# Substitutions in a minibinder against an arthropod beta-N-acetylhexosaminidase

A tyrosine on one of the target's helices offers a binder a broad aromatic ring and a hydroxyl that can hydrogen bond. Around it lie nonpolar helix residues, a strand and a proline-containing loop. The target is an arthropod beta-N-acetylhexosaminidase, possibly just one domain of it, and the binder has 68 residues. Every structure and binding effect here comes from computation, not measurement.

Target sequence: MDQLEDFHKLVHLDLKGAPPRMSYYEQIFPIISSFGATGLLVEYEDMFPYHDKLAHLKTPHAYTREDILKLHELAAKSNLIIIPLMQTFGHFEFVLKHDENRAVREVESYPNTLCPTHPDSFPLVTELLTQIMNLHLIDKYLHIGADEVGISLGY

Starting binder: GLKELEDAAFKKKDLMPDMIDPSIAEVKPSIERETDEDFVTYILKAISADTGNILTIITLQIPQSEAN

A model of the two together, with the target as the first chain:
């Protein structure tokens, strides 16, 4: 995992199949902060409370809105910022594995890569980023491998 | 410093089993420590005891200058 900049020492949280409990964060955040961490790089994948047209992306065990708010509260208590990480392009299977999004796959039989020229690809990514950033308004950073995704939400 | 982090948070087992709601999965913790010239890196994995699938990964990278 890349560190973003000289300004922040980030701990990477990768939620591959189940999300950590808030009670775990209560215990671990003070410890990681005491060793110099200044933030969390959170890769939610399908553990985020997506809604409306993205509701099919979330797993049964995904965090709720209340969980995301509690996560921010606990991180703030330990002086940790939160930077959401959304993989795109070649690591997009948490979205592309769903039949609803088959049309935007680069190769239909391989649900790993988004077709960048399909007319529905940009709206899909934009909605995904919008929903994530709506619950990360305090810090307003986003990592996709590049910070520009947060800047381009209006386009 | 780092020894205390390992003992308190990672090796004591109390935190790793509580990471994931047990109604979701029984956790088998995995803790890896890698050291190079610049960093000490801890890689903590919550692994499902039943399936072997990785559920959560936490990666903490600490500069050697702060490892003392």
């Amino acid at each position: 995992m890349d560190q973003l900049e000289d300004f922040h020492k980030l701990v990477h949280l990768d939620l591959k199949g189940a999300p950590p409990r808030m009670s775990y964060y209560e215990q671990i955040f003070p410890i990681i902060s005491s060793f110099g961490a200044t933030g969390l790089l959170v890769e939610y994948e399908d553990m985020f409370p997506y809604h409306d047209k993205l509701a099919h992306l979330k797993t049964p065990h995904a965090y709720t809105r209340e969980d995301i708010l509690k996560l921010h509260e606990l991180a703030a208590k330990s002086n940790l910022i939160i930077i959401p990480l959304m993989q795109t392009f070649g690591h997009f299977e948490f979205v592309l594995k769903h039949d609803e999004n088959r049309a935007v796959r680069e190769v239909e039989s391989y649900p790993n890569t988004l077709c960048p020229t399909h007319p529905d690809s940009f709206p899909l990514v934009t909605e995904l980023l919008t929903q994530i950033m709506n619950l990360h308004l305090i810090d307003k950073y986003l990592h996709i491998g590049a910070d520009e995704v947060g800047i381009s939400l209006g386009y | 410093g780092l020894k205390e982090l390992e003992d308190a948070a990672f090796k004591k087992k109390d935190l790793m089993p509580d990471m994931i709601d047990p109604s979701i999965a029984e956790v088998k913790p995995s803790i890896e420590r890698e050291t190079d010239e610049d960093f000490v890196t801890y890689i903590l994995k919550a692994i499902s005891a039943d399936t072997g699938n990785i559920l959560t990964i936490i990666t903490l990278q600490i500069p050697q200058s702060e490892a003392n």

That tyrosine is target Tyr24. The binder meets the site with its first helix, the following loop and its third strand. Each mutant is compared with the parent, the best design up to that point.

## Lys28Thr and Gln61Tyr

Binder Lys28, in the first strand, and Gln61, in the third, make no lasting contact with the target. What do threonine and tyrosine do in their places?

Prediction: The mutant ranks higher and becomes the parent. Thr28 stays out of contact, while Tyr61 grazes target Leu10 and His12. Such light contact explains little, and neither substitution can be credited alone.

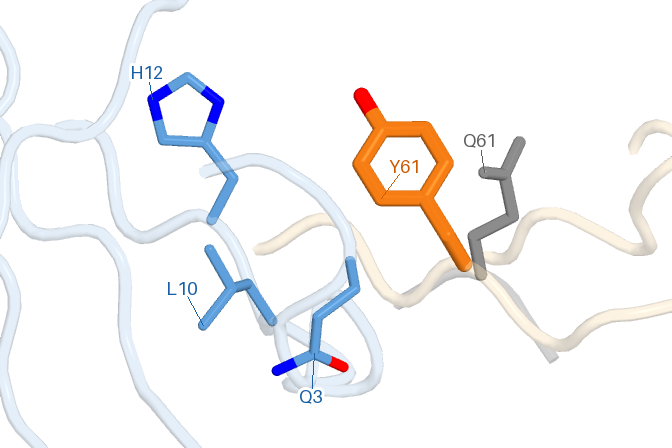
Gln61Tyr near target Leu10 and His12, with the old side chain gray, the new one orange and target residues blue. Each close-up shows one of several predicted models, with close polar atoms joined by dashes; the text follows the consensus of the predictions, so the two can differ.

## Lys12Val, Thr56Phe and Ile62Met

Binder Lys12 and Ile62 have no steady partners. Thr56 hydrogen bonds to the backbone of target Ala18 and rests on Pro20. How does this more hydrophobic trio fare?

Prediction: It is predicted to bind better, and all three substitutions carry forward. Val12 packs against target Ile28, and its backbone hydrogen bonds to Tyr24. Phe56 loses the hydrogen bond but meets target Leu15, Pro20 and Tyr24, while Met62 reaches target Phe35. Covering more nonpolar surface may explain the gain, though the contributions are not separated.

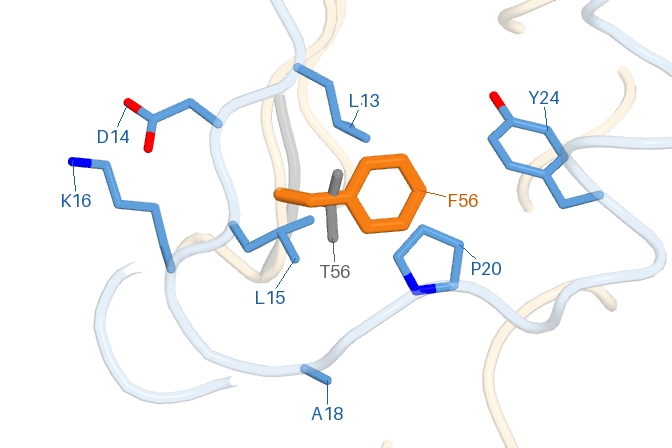
Thr56Phe among target Leu15, Ala18, Pro20 and Tyr24.

## Ala8Tyr

Ala8, on the binder's helix, sits against target Phe35. What happens when its methyl group gives way to a tyrosine ring?

Prediction: The substitution is expected to hurt and is dropped. Tyr8 touches target Ile31, Ser34 and Phe35, but binder Ile58 loses contact with target Leu13. The ring may be too bulky here, disturbing the packing elsewhere.

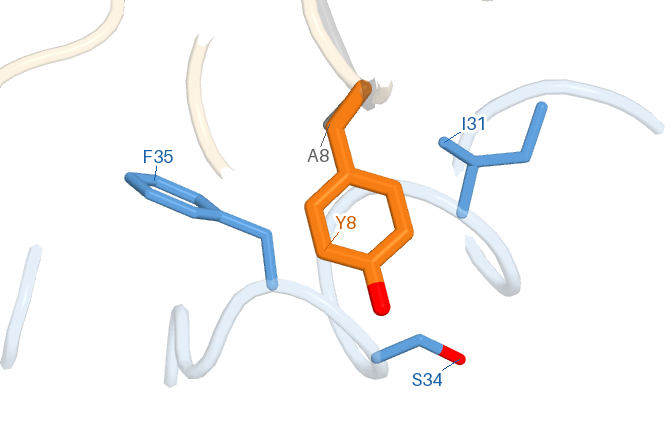
Ala8Tyr beside target Ile31, Ser34 and Phe35.

## Ala8Tyr and Tyr61Phe

In the parent, binder Ala8 contacts target Phe35, and binder Tyr61 leans on target Leu10. What if tyrosine at 8 is paired with removing the hydroxyl at 61?

Prediction: This mutant ranks lower, so the parent stays. Tyr8 makes the same contacts as before, Phe61 only skims the target, and binder Leu60 loses target Phe35. Ala8Tyr could account for the decline by itself, leaving the effect of Tyr61Phe unclear.

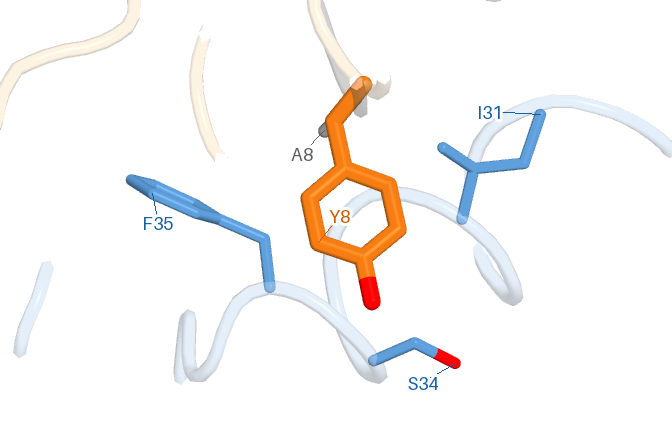
Ala8Tyr, here in the double mutant, with target Ile31, Ser34 and Phe35.

## Asp21Ser, Ile58Leu and Tyr61His

Binder Asp21 brushes target Arg21, Ile58 packs against target Leu13 and Tyr24, and Tyr61 contacts target Leu10. How do these three replacements compare?

Prediction: The combination is predicted to bind worse and is set aside. Ser21 still brushes the arginine, Leu58 keeps both partners, and His61 touches the target only lightly. Losing a negative charge near arginine, altering the branching at 58 or loosening contact at 61 could each matter, but the contacts do not settle it.

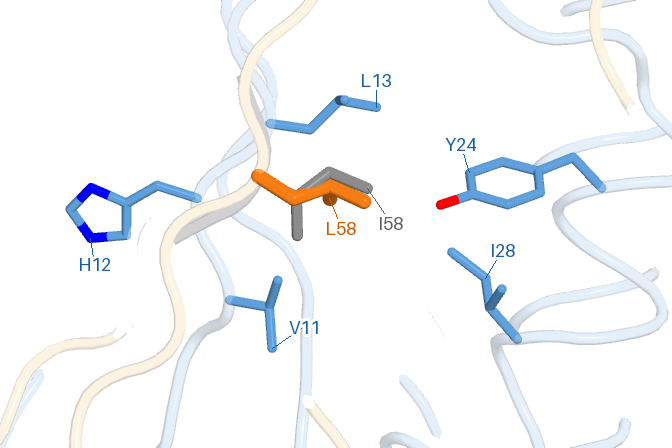
Ile58Leu near target Leu13, Tyr24 and Ile28.

## Ile58Phe, Leu60Pro and Glu66Gln

Binder Ile58 lies against target Leu13 and Tyr24, Leu60 against target Val11 and Phe35, and Glu66 forms a salt bridge with target Lys9. What follows from changing all three?

Prediction: The mutant ranks far lower and is discarded. Phe58 trades its partners for target Val11, while Pro60 and Gln66 make no steady contact. Proline lacks a backbone amide hydrogen and generally suits strands poorly, and glutamine has no charge for a salt bridge. Any of these substitutions could contribute.

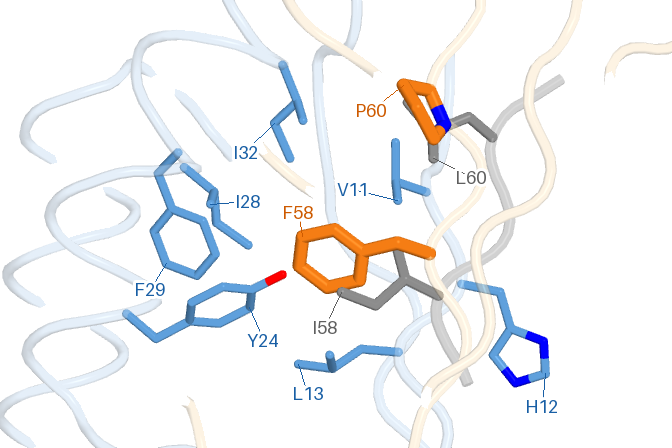
Ile58Phe and Leu60Pro facing target Val11, Leu13 and Tyr24.

## Phe56Thr

Binder Phe56 spreads across target Leu15, Pro20 and Tyr24. What does returning it to the original threonine do?

Prediction: The reversal is expected to help, and this mutant becomes the parent. Thr56 again hydrogen bonds to the backbone of target Ala18. Binder Met19 regains target Pro20, and Ile57 packs against target Lys16. A small polar side chain seems to suit this loop better than a ring. The earlier gain therefore probably came from Lys12Val, Ile62Met or both.

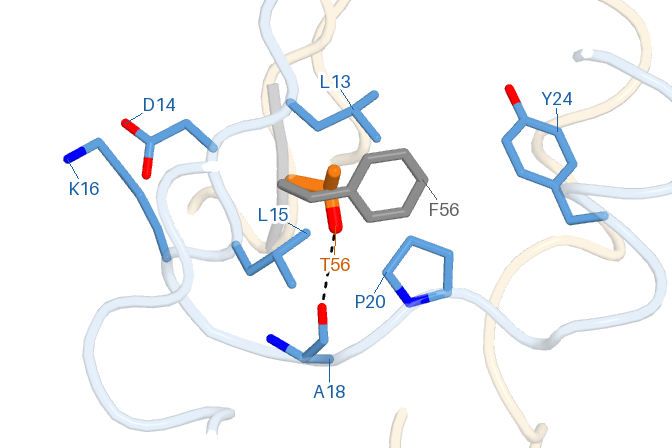
Phe56Thr with target Leu15, Ala18, Pro20 and Tyr24.

## Leu15Phe

Leu15, on the binder's helix, touches target Tyr24 and Gln27. How does an aromatic side chain compare?

Prediction: The ranking is about the same, and leucine is kept. Phe15 holds both contacts and adds target Ile28 and Ile31. There appears to be room for a ring, but the extra contacts bring no evident benefit.

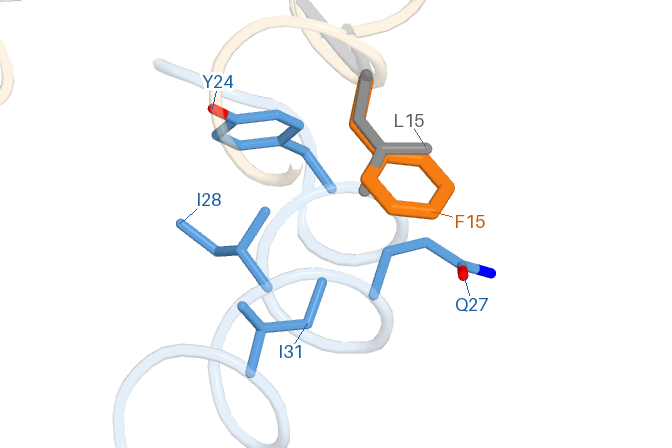
Leu15Phe alongside target Tyr24, Gln27, Ile28 and Ile31.

## Ile20Ala and Glu66Trp

Binder Ile20 rests on target Ala18, and Glu66 pairs with target Lys9. What comes of shrinking one and making the other aromatic?

Prediction: Much worse binding is predicted, so neither substitution is kept. Ala20 makes a backbone hydrogen bond with target Pro19, and Trp66 lies against target Lys9 with no salt bridge. Binder Val12, Leu15 and Met16 all lose target Tyr24. The binder seems to shift, though which substitution drives this is unresolved.

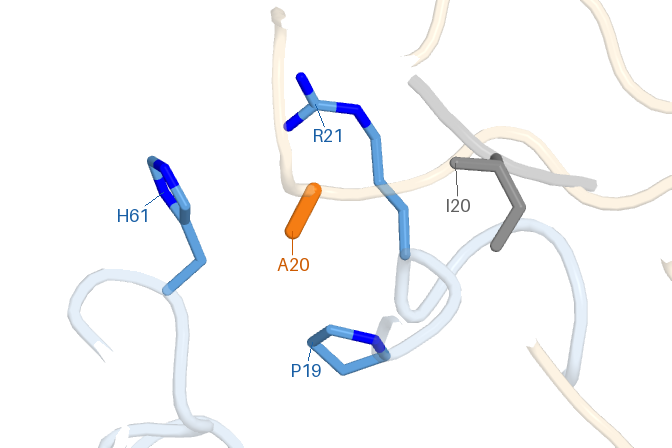
Ile20Ala near target Pro19, Arg21 and His61, with the old binder overlaid on the new pose.

## Tyr61Ser

In the current parent, binder Tyr61 only grazes target Leu10 and Phe35. What is the effect of removing its ring?

Prediction: Binding is expected to be essentially unchanged, and tyrosine stays. Ser61 keeps a faint touch on target Phe35. The ring apparently contributes little in this parent, which cautions against crediting it for the first mutant's gain.

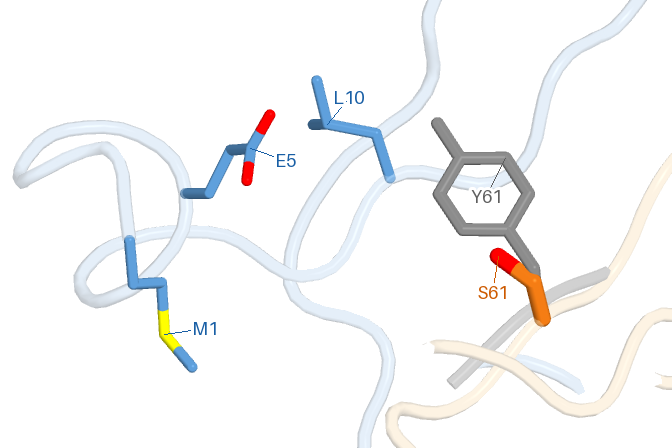
Tyr61Ser near target Met1, Glu5 and Leu10.

## Met19Glu and Asp21Ser

Binder Met19 packs against target Pro20 and Tyr24 and shares a backbone hydrogen bond with target Arg21, which binder Asp21 lightly touches. How does the loop respond to these substitutions?

Prediction: The pair is expected to hurt badly and is not kept. Glu19 loses methionine's contacts and hydrogen bonds to target His61 instead. Ser21 has no steady partner, and binder Ile24 loses target His61. A charge probably suits the proline and tyrosine surface poorly, but Asp21Ser, now present in two lower-ranking mutants, may share responsibility.

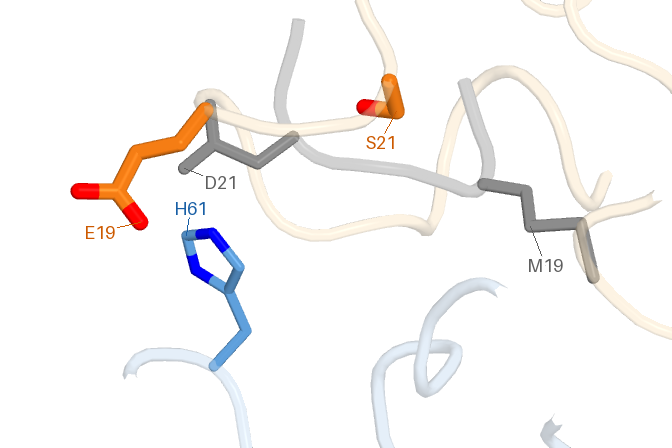
Met19Glu and Asp21Ser with target His61, the old binder superimposed on the new pose.

## Val12Ile

Binder Val12 contacts target Ile28 and hydrogen bonds through its backbone to target Tyr24. What does one more carbon do?

Prediction: The mutant ranks about level with the parent, which is retained. Ile12 preserves both interactions and also reaches target Ile31. Either branched hydrophobic residue seems adequate for this patch.

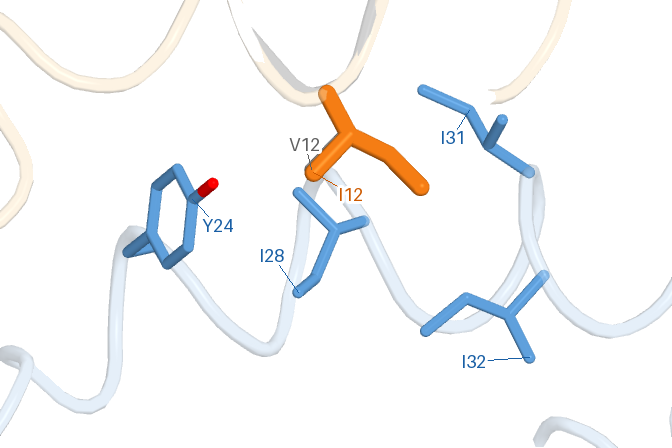
Val12Ile facing target Tyr24, Ile28, Ile31 and Ile32.

## Ile20Phe

Ile20, in the binder's loop, packs against target Ala18. How does phenylalanine fare there?

Prediction: It is expected neither to help nor to hurt appreciably, so isoleucine remains. Phe20 covers target Ala18, Pro19 and Pro20, while binder Leu55 loses its backbone hydrogen bond with target Ala18. The gain and loss may offset each other.

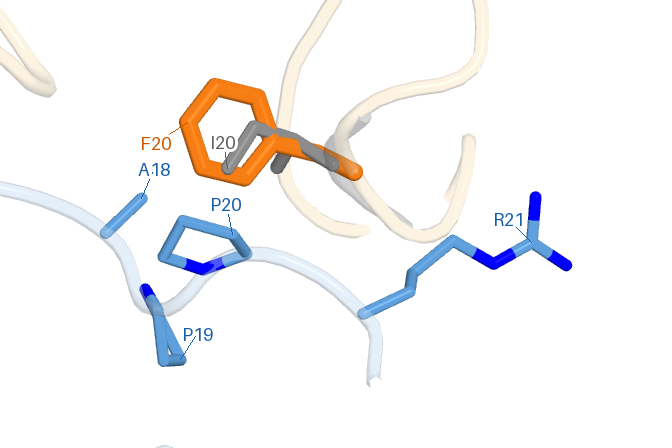
Ile20Phe beside target Ala18, Pro19, Pro20 and Arg21.

## Ile58Gln, Leu60His and Glu66Asp

Binder Ile58 contacts target Leu13 and Tyr24, Leu60 contacts target Val11 and Phe35, and Glu66 bridges to target Lys9. What happens with two polar strand residues and a shorter acid?

Prediction: This mutant is predicted to bind far worse and is dropped. Gln58 exchanges its packing for a backbone hydrogen bond with target His12. His60 and Asp66 have no lasting contacts, and binder Leu55 loses backbone bonds to target Lys16 and Gly17. Polar groups likely fit this hydrophobic surface poorly, although no substitution is isolated.

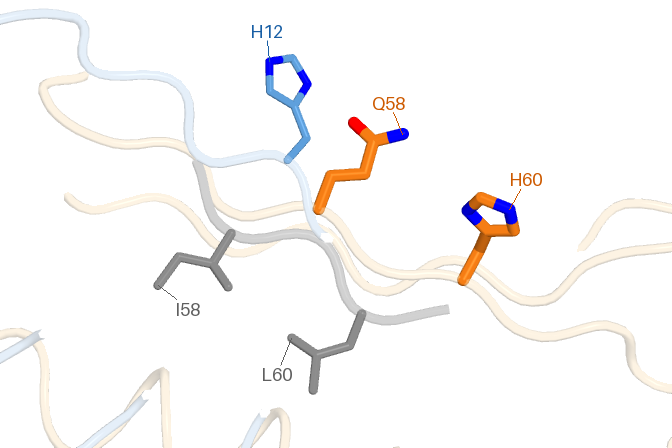
Ile58Gln and Leu60His with target His12, the old binder overlaid on the new pose.

## Thr35Val

Thr35, in the binder's first strand, has no steady target contact. Does swapping its hydroxyl for a methyl matter?

Prediction: The ranking hardly moves, and threonine stays. Val35 is also out of contact, so little change is unsurprising for a residue of similar shape.

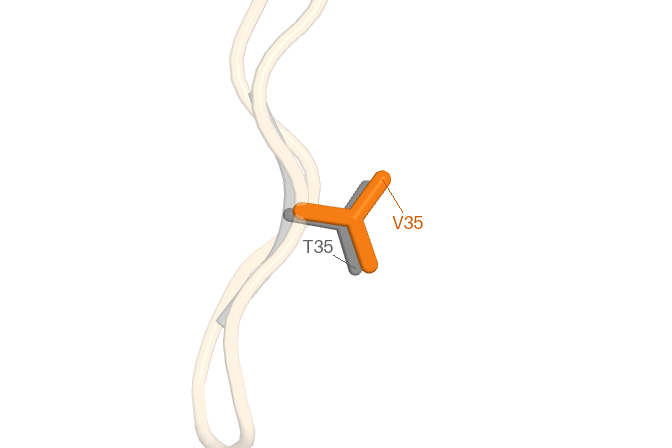
Thr35Val, with no target residue near enough to draw.

## Ile57Leu

Binder Ile57 shares a backbone hydrogen bond with target Asp14 and packs against target Lys16. What does its isomer do?

Prediction: About equal binding is predicted, leaving the parent in place. Leu57 keeps the hydrogen bond but loses the lysine, which binder Ile54 now touches. The backbone pairing may matter more here than side-chain shape.

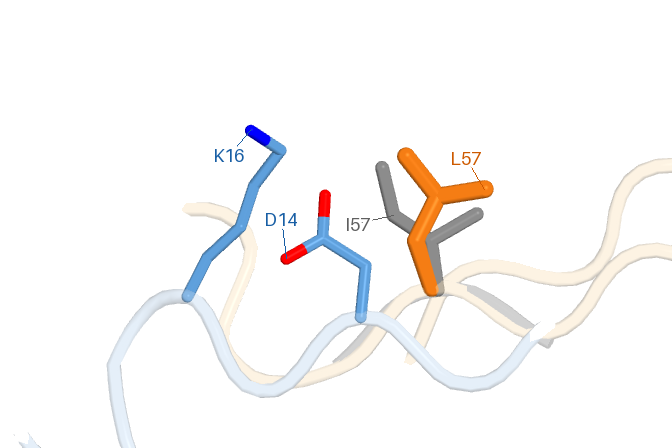
Ile57Leu next to target Asp14 and Lys16.

## Glu66Asp

Binder Glu66 forms a salt bridge with target Lys9. What happens when the acid is shortened with no other substitution?

Prediction: The mutant ranks much like the parent, and glutamate is kept. Asp66 preserves the salt bridge, so either length seems workable. This points to Ile58Gln, Leu60His or both as the likelier cause of that triple mutant's decline.

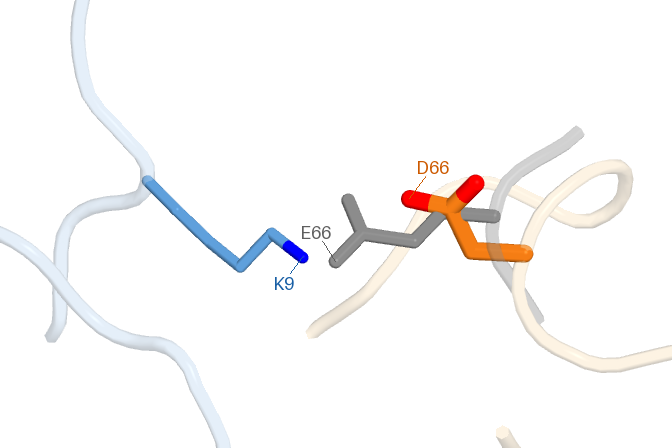
Glu66Asp with target Lys9.

## The resulting design

The best design overall is the parent produced by Phe56Thr. It carries Lys12Val, Lys28Thr, Gln61Tyr and Ile62Met, ranks far higher than the start, and has a confidently predicted interface.

Final binder: GLKELEDAAFKVKDLMPDMIDPSIAEVTPSIERETDEDFVTYILKAISADTGNILTIITLYMPQSEAN

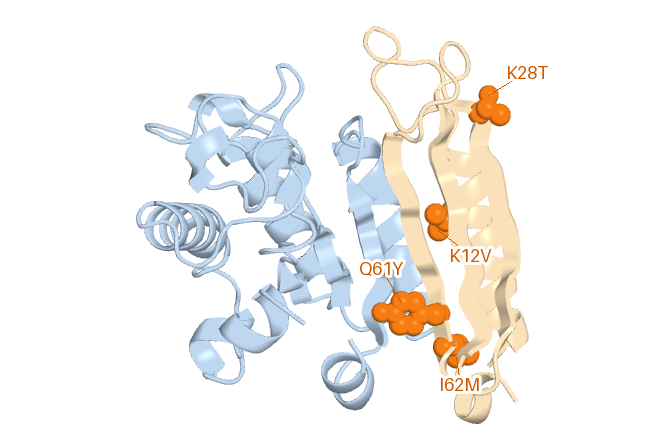
The whole final complex, with the target pale blue, the binder pale orange and side chains that differ from the start as orange spheres.

## What this target wants from a binder

The predictions favor a binder strand whose residues 55, 57 and 59 make backbone hydrogen bonds along the target from His12 to Ala18. Threonine at binder 56 adds a bond to target Ala18 and is preferred over phenylalanine.

They also favor nonpolar cover for target Val11, Leu13, Pro20, Tyr24, Ile28 and Phe35. The binder supplies it with valine or isoleucine at 12, leucine or phenylalanine at 15, isoleucine or phenylalanine at 20, and with Met19, Ile58, Leu60 and Met62. Alanine is preferred over tyrosine at binder 8, and either acid at 66 pairs with target Lys9.

Polar replacements at binder 19, 58 and 60, proline at 60, and loss of the acid at 21 or 66 look best avoided, though each appears only in combination with other substitutions. Extra bulk is no goal in itself: larger side chains at 8, 12, 15, 20 and 56 touch more of the target without improving predicted binding.